Mutating a nanobody against a DUF2513 domain-containing protein

The target is a DUF2513 domain-containing protein from Bacillaceae: MKRDMELIRKILLHLEEKQDVNNWDSVVIEKYDPKVISYHIKLLYQAGLIEAKPLNTKDSYGMWLAKGLTWDGHDFIDAIKNDNIWAKIKGGIKSKGLELGQVSFAVLKEYAKMELKNILGIDG

The starting nanobody, numbered sequentially rather than by an antibody scheme, is: QVQLVESGGGLVQPGRSLRLSCAASGYSSTILYMAWYRQAPGKQRELVASIFYWGITYYADSVKGRFTISRDNGKNTVYLQMNSLKPEDTAVYYCNVNVEDYWGQGTQVTVSS

Computed backbone of the complex, before any changes:
């Protein structure tokens, strides 16, 4: 299963908007397969961007719950949550003949910083 | 702050039916996983059936074909329809949410002639 960076962004936005920061949440995103969402929750946990845990029974199919963003998770979503910056990142990657999923979180974060600097008129 | 309230148990003759309900409160989002467990005297608590919010179910072999789990996502309520009850189904039945180690008082089911 390939990483879906649009889904990752949606999961991070969902967790940022969450009002109850103390409860484990089943992240439900319209038109996405719950198993695909769960796989990306696992990936985000492994990347250190969210607080999450798996269900621990054979009948739970290894599904994951999420609680909230880590500090690094906040930094990451803050860098890419602006729709104009996100669109420029996607357009720039496509213009280089690459797919969004071929680019690491670290590279996406640096790209977003560069685009923000360009918008603000700062050389970098 | 989660509360689980089981109901619908009782004393019934073998072959009869009961329908259990469990209302879960204190959740602000969709509950991923709800389950029924049971515990007979002197035995360990065992999984009976479970259901995800999109409808995928699991049943213990001992209840397949006789029990049906369902849920109402709008009410955060899980149900267990128990048909063709046997004396070995006698137990306290508990609901469970998200595989957490948190349990209500349960509801007693007694199957006796």

All structures and effects on binding here are computed rather than measured, and may be mistaken.

The first candidate, S28I/I56L, is predicted to be beneficial. In CDR1, Ser28 only grazes the target's Asp20, whereas the larger isoleucine rests against both Gln19 and Asp20. In CDR2, Leu56 lies against the target's Tyr61 just as isoleucine did. The added contact at 28 is a plausible source of the gain, though the mutations are not tested separately. This becomes the parent sequence.

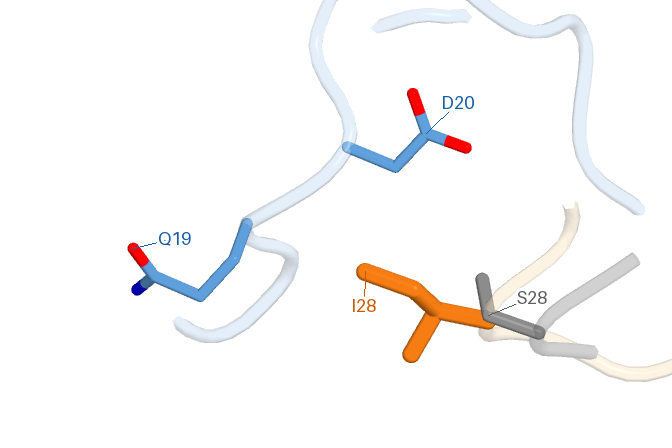
S28I beside the target's Gln19 and Asp20, with the old side chain gray, the new one orange and target residues blue. These views use one predicted model apiece and draw its polar contacts as dashes; a bond that most other predictions lack is treated as absent in the text.

With T30R/L32F, predicted affinity is much lower. In the parent's CDR1, Thr30 makes a backbone hydrogen bond with the target's Ser26 and touches its Val28, while Leu32 nestles among the target's Ser26, Met63 and Leu65. Both replacements are bulkier and could crowd this patch, but the candidate cannot be placed reliably enough to tell.

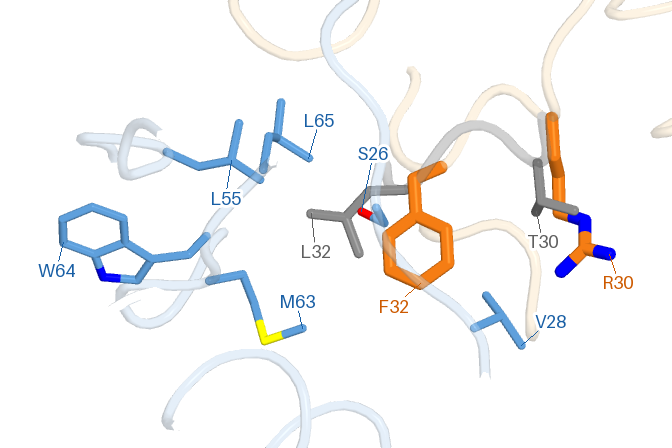
T30R and L32F near the target's Ser26, Val28, Met63 and Leu65.

Y27R/L56W is expected to be a far weaker binder. It gives up the CDR1 tyrosine that leans on the target's Asn23 and puts a large indole where leucine meets the target's Tyr61. Isoleucine and leucine both fit at 56, so tryptophan may be too big, although no dependable model of the complex emerges.

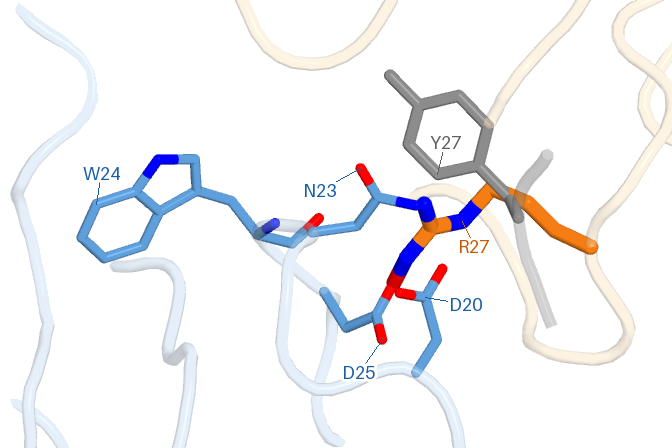
Y27R with the target's Asp20, Asn23, Trp24 and Asp25.

Y33I/W54G is predicted to be strongly deleterious. Tyr33 in CDR1 reaches across the target's Leu55, Asp59 and Ser60, hydrogen bonding to Asp59, and Trp54 in CDR2 covers the target's Pro34 and Met63. Isoleucine cannot make that bond and glycine has no side chain, so either loss could explain why the binding mode becomes uncertain.

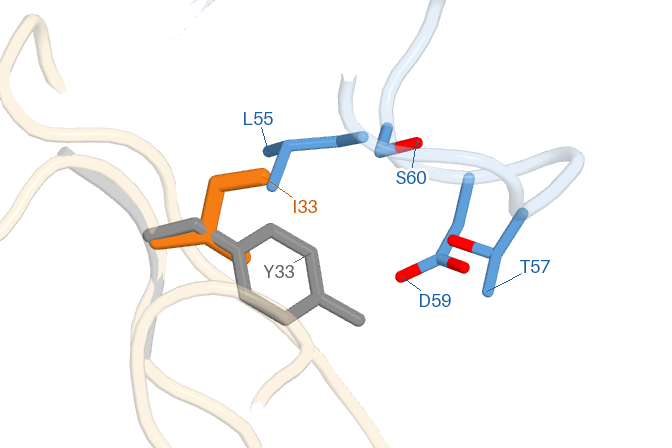
Y33I overlaid on the parent's pose, by the target's Leu55, Thr57, Asp59 and Ser60.

Predicted affinity also falls steeply for I28V/Y33T. Valine trims the side chain that meets the target's Gln19 and Asp20. Threonine keeps a hydroxyl at 33, but probably holds it too close to the backbone to reach the target's Asp59. With no trustworthy pose, this is only an inference that length matters there.

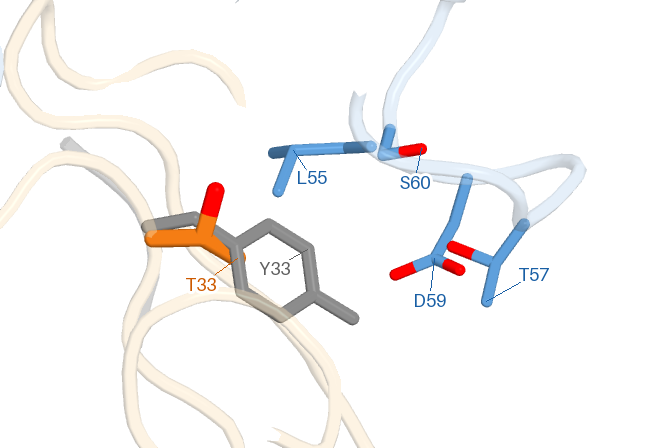
Y33T superimposed on the parent's pose, facing the target's Leu55, Thr57, Asp59 and Ser60.

The candidate I31F/E100K is expected to bind much more weakly. Ile31 in CDR1 only brushes the target's Ser26. Glu100 in CDR3, which forms a salt bridge with the target's Lys53 in the starting design, is at the margin of Lys53 and Trp24 in the parent. A lysine might be repelled by Lys53, but such faint contacts do not explain so large a drop.

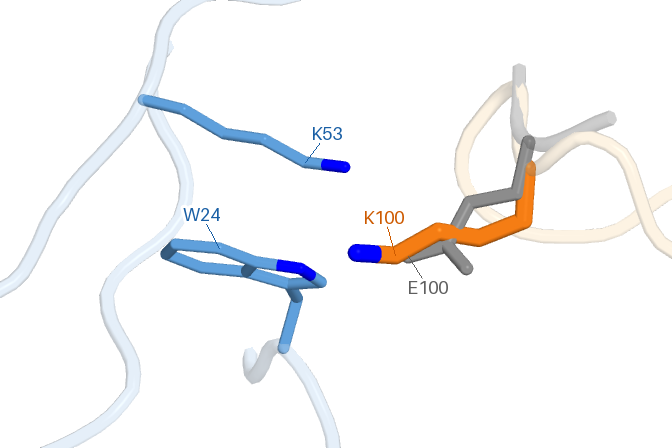
E100K placed on the parent's pose, near the target's Trp24 and Lys53.

V99S/E100L, both in CDR3, is predicted to be highly deleterious. Val99 makes a hydrophobic contact with the target's Leu55, for which a small polar serine is a poor substitute. Since Glu100 does so little in the parent, I suspect the loss of valine, though the candidate's position on the target is unresolved.

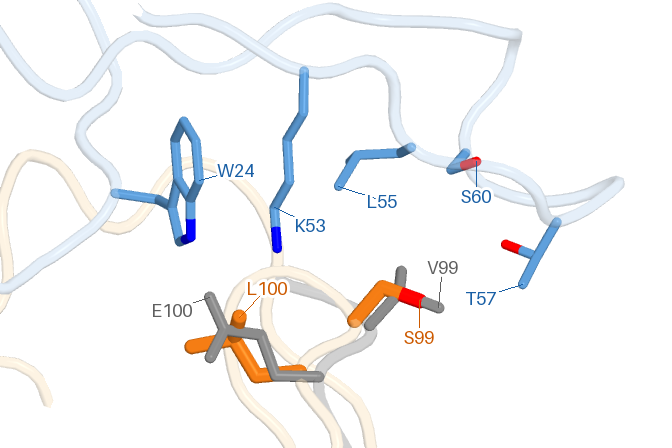
V99S and E100L laid onto the parent's pose, with the target's Trp24, Lys53 and Leu55.

For G26K/S29R, predicted affinity is far below the parent's. The binder's Gly26 makes a backbone hydrogen bond with the target's Asn23, and its Ser29 sits against the target's Asp25. Positive charge might seem a good match near an aspartate, but no convincing complex forms. This stretch of CDR1 may need small residues to lie close to the target.

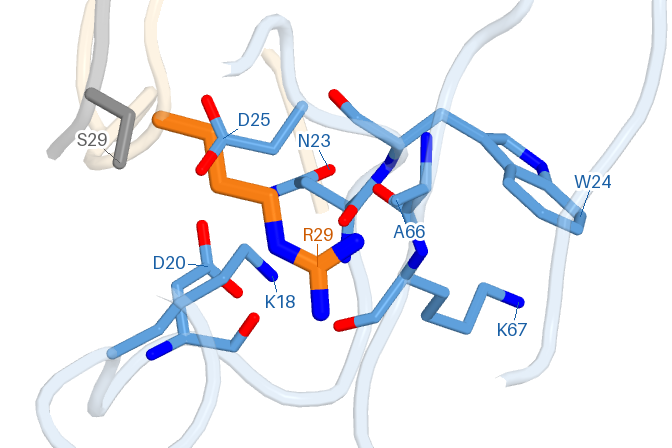
S29R overlaid on the parent's pose, among the target's Asp20, Asn23, Trp24 and Asp25.

L32P/Y58L is likewise expected to be a much weaker binder. Proline shortens the side chain that meets the target's Met63 and Leu65 and constrains the CDR1 backbone. In CDR2, leucine removes the ring that lies against the target's Asp59. Either could undo the fit, and the model is too uncertain to distinguish them.

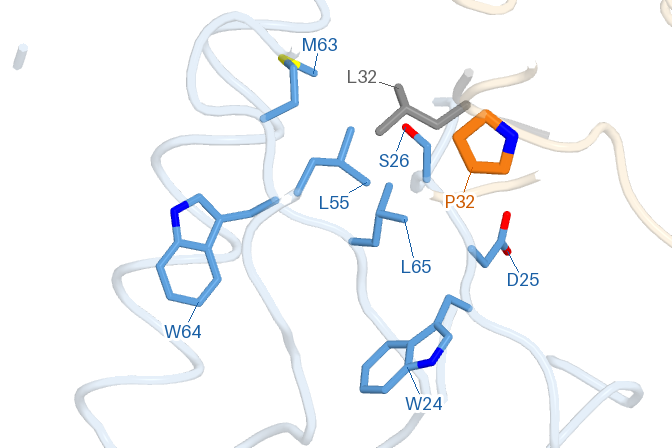
L32P near the target's Ser26, Leu55, Met63 and Leu65.

Y27R/S29N has a lower predicted affinity than the parent. Arginine again replaces the ring against the target's Asn23, and asparagine enlarges the serine next to its Asp25. The pose is unreliable, but both candidates carrying Y27R lose ground, which casts some suspicion on that mutation.

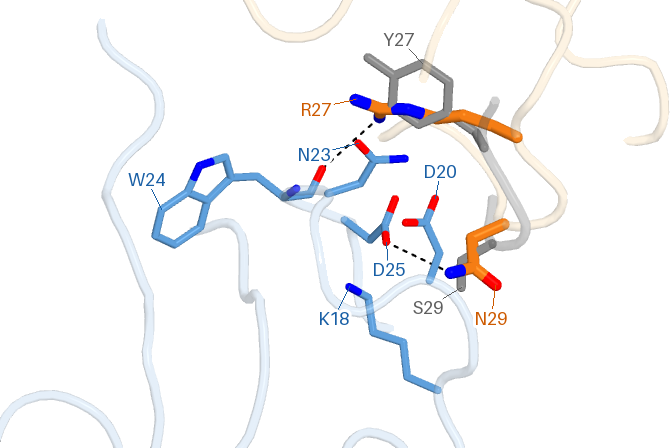
Y27R and S29N beside the target's Asp20, Asn23, Trp24 and Asp25.

The pair L32F/S50Y is predicted to be severely deleterious. Phenylalanine returns to the patch formed by the target's Ser26, Met63 and Leu65, while in CDR2 tyrosine replaces a serine that hydrogen bonds to the target's Asp59. Tyrosine has a hydroxyl too, but much farther out, so it is unlikely to reproduce that bond. No clear binding mode remains.

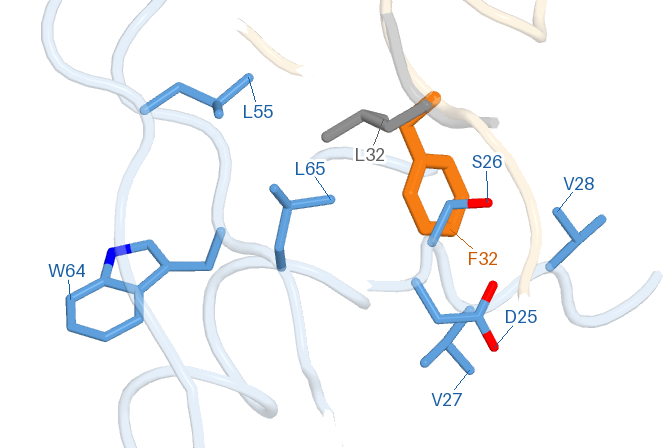
L32F superimposed on the parent's pose, with the target's Ser26, Val28, Leu55 and Leu65.

F52W/N98K is expected to be a far weaker binder. Phe52 in CDR2 fits against the target's Ser60, Tyr61 and Met63, and Asn98 in CDR3 touches its Leu65. A wider ring may not fit, and lysine brings charge up to a hydrophobic residue, though no credible pose is available to check either idea.

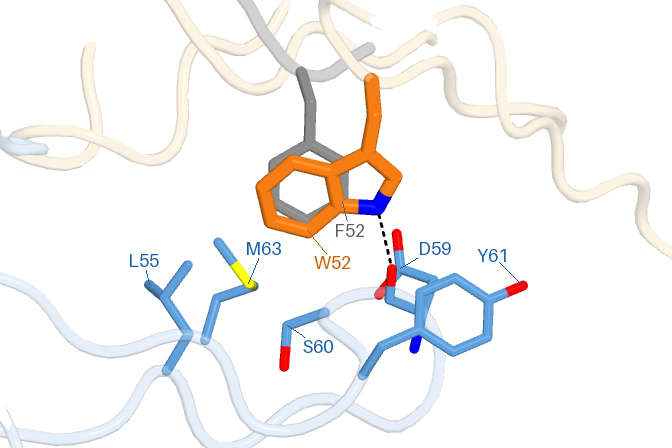
F52W by the target's Ser60, Tyr61 and Met63.

With I31L/N98L, predicted affinity again drops sharply. This is surprising, because Ile31 hardly meets the target's Ser26 and leucine looks a natural partner for the target's Leu65. The parent's contacts do not explain it, and the candidate cannot be placed with confidence. These residues may help shape the binder's own loops.

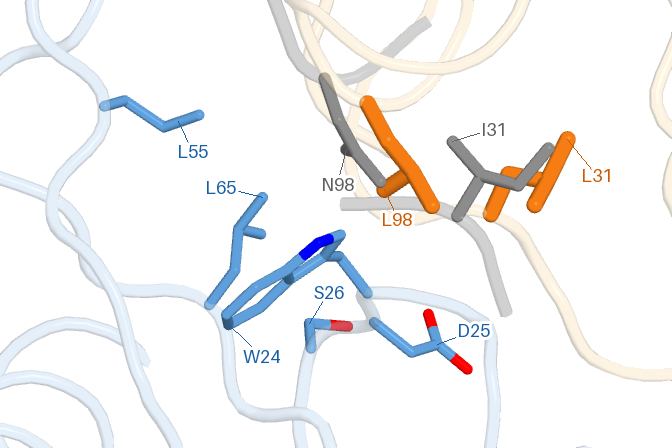
I31L and N98L near the target's Ser26, Leu55 and Leu65.

Y27N/L32F is predicted to be strongly deleterious, and its pose is uncertain. Asparagine offers less surface than tyrosine to the target's Asn23, and phenylalanine again displaces the leucine against the target's Met63 and Leu65. L32F has now fared badly with three different partners, which suggests limited room at 32 without isolating the effect.

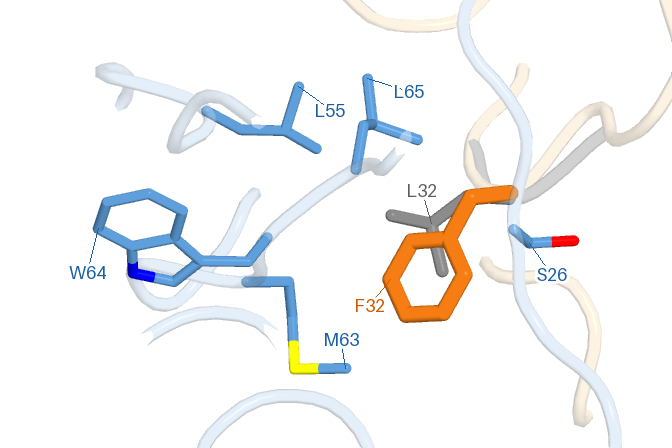
L32F placed on the parent's pose, next to the target's Ser26, Leu55, Met63 and Leu65.

For Y33K/E100M, predicted affinity is higher. Lys33 gives up tyrosine's contact with the target's Leu55, but forms a salt bridge with Asp59 and hydrogen bonds to Thr57 and Ser60. It has the reach that isoleucine and threonine lack, and its amino group suits this polar, acidic spot. Met100 makes no lasting contact with the target, so lysine is the likelier contributor, and the glutamate appears dispensable. Both mutations enter the parent sequence.

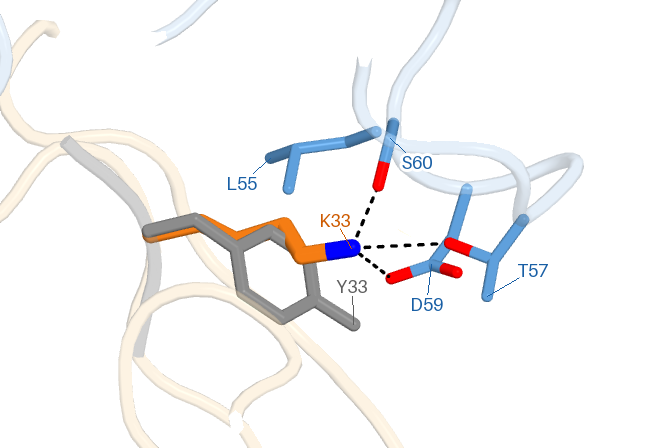
Y33K with the target's Leu55, Thr57, Asp59 and Ser60.

I28K/K33R is expected to be a much weaker binder than this new parent. Lys28 only skims the target's Gln19 and loses the contact with Asp20. Arg33 keeps the salt bridge to the target's Asp59 and touches Leu55, but the hydrogen bonds to Thr57 and Ser60 disappear. New contacts from Val99 to the target's Thr57 and from Met100 to its Trp24 do not compensate. Charge alone may not suffice at 33, although the loss at 28 could matter as much.

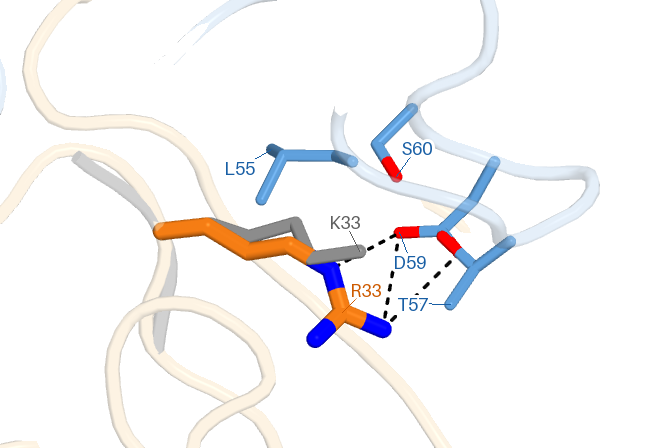
K33R facing the target's Leu55, Thr57, Asp59 and Ser60.

W54Y/Y58W, in CDR2, is predicted to be beneficial. Tyr54 stays against the target's Pro34 but no longer meets Met63. Trp58 loses tyrosine's hydrogen bond to the target's Lys58, while laying a broader ring against Lys58 and Asp59. Elsewhere, the binder's Ile28 and Ser29 gain backbone hydrogen bonds with the target's Asp20, and Tyr27 gains contact with Asn23. Ser29 drops a hydrogen bond to the target's Asp25, and Tyr53 leaves Pro34. The benefit may therefore come partly from the whole binder settling differently. This becomes the parent sequence.

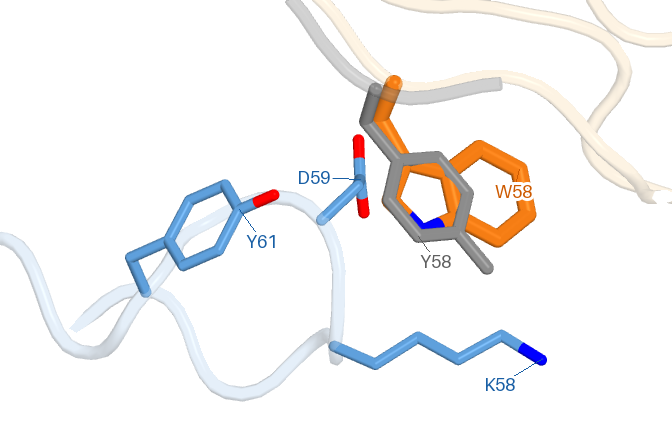
Y58W alongside the target's Lys58, Asp59 and Tyr61.

Y27K/L32E has a far lower predicted affinity. Tyr27 now both rests on the target's Asn23 and hydrogen bonds to the backbone of Trp24, a pairing that lysine is unlikely to mimic. Glutamate at 32 would press a charge against the target's nonpolar Met63 and Leu65. That is probably costly, though the complex is too poorly defined to show it.

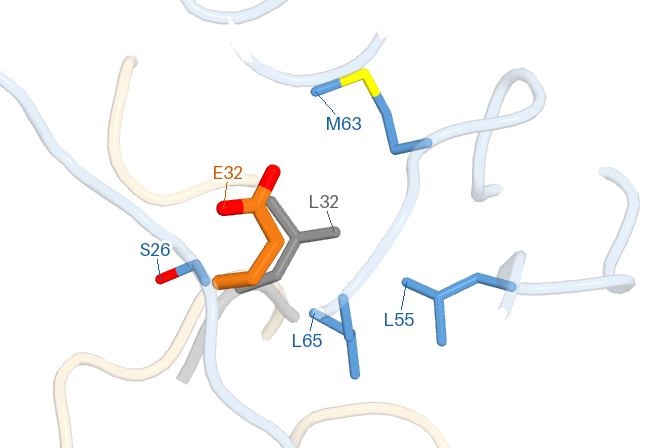
L32E near the target's Ser26, Leu55, Met63 and Leu65.

K33D/W58N is expected to bind far more weakly, with no reliable pose. Aspartate replaces the partner of the target's Asp59 with a shorter side chain that should repel it. Asparagine, meanwhile, removes the broad ring from the target's Lys58 and Asp59, so the same target loop probably loses support from both positions.

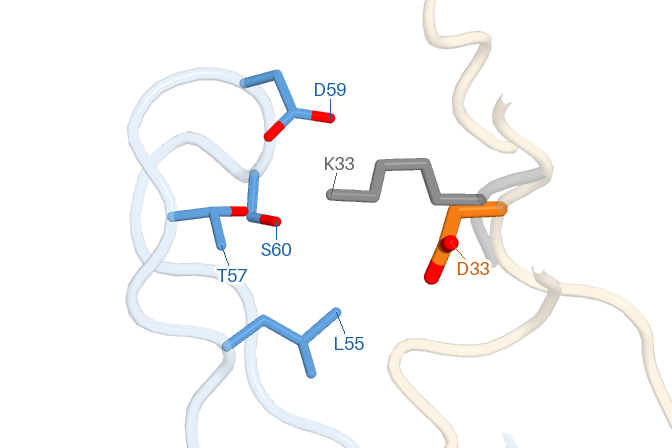
K33D overlaid on the parent's pose, by the target's Leu55, Thr57, Asp59 and Ser60.

The best design overall carries S28I/Y33K/W54Y/I56L/Y58W/E100M. Its predicted affinity is much higher than that of the starting nanobody, and its modelled interface is of moderate confidence.

Its sequence is: QVQLVESGGGLVQPGRSLRLSCAASGYISTILKMAWYRQAPGKQRELVASIFYYGLTWYADSVKGRFTISRDNGKNTVYLQMNSLKPEDTAVYYCNVNVMDYWGQGTQVTVSS

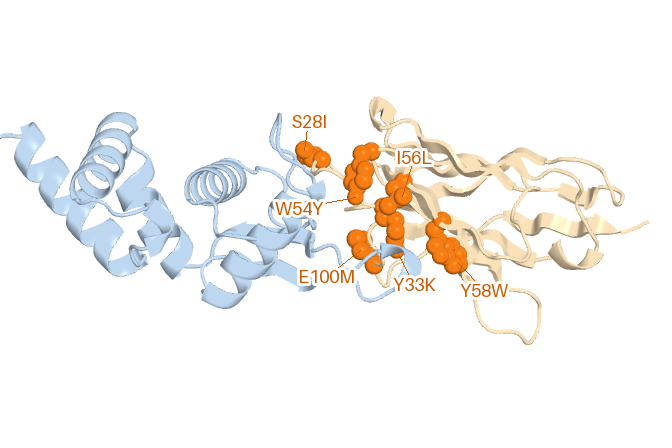
The final complex, with the target pale blue, the binder pale orange and side chains that differ from the start as orange spheres.

The predictions favor a binder that surrounds the target's Asp59. Lysine at 33 supplies a salt bridge and hydrogen bonds to the neighboring Thr57 and Ser60, while Ser50 adds a hydrogen bond and Trp58 and the framework's Leu47 provide cover. Next to this, they favor nonpolar side chains of the right size: Leu32 against the target's Met63 and Leu65, Phe52 and Leu56 against its Tyr61, Val99 against its Leu55, and an aromatic ring at 54 against its Pro34. Along the target's stretch from Asp20 to Ser26, they favor Tyr27, Ile28 and the small Ser29 and Thr30, which hold on largely through hydrogen bonds involving backbone.

They disfavor short or acidic residues at 33, and even arginine there is doubtful. They also count against bulk, proline or charge at 32, larger residues at 29, 30, 50, 52 and 56, and loss of the rings at 27, 54 and 58. Gly26, Ile31 and Asn98 seem best left alone, whereas position 100 needs no steady target contact. Because every mutation comes paired with another, each of these preferences remains an inference.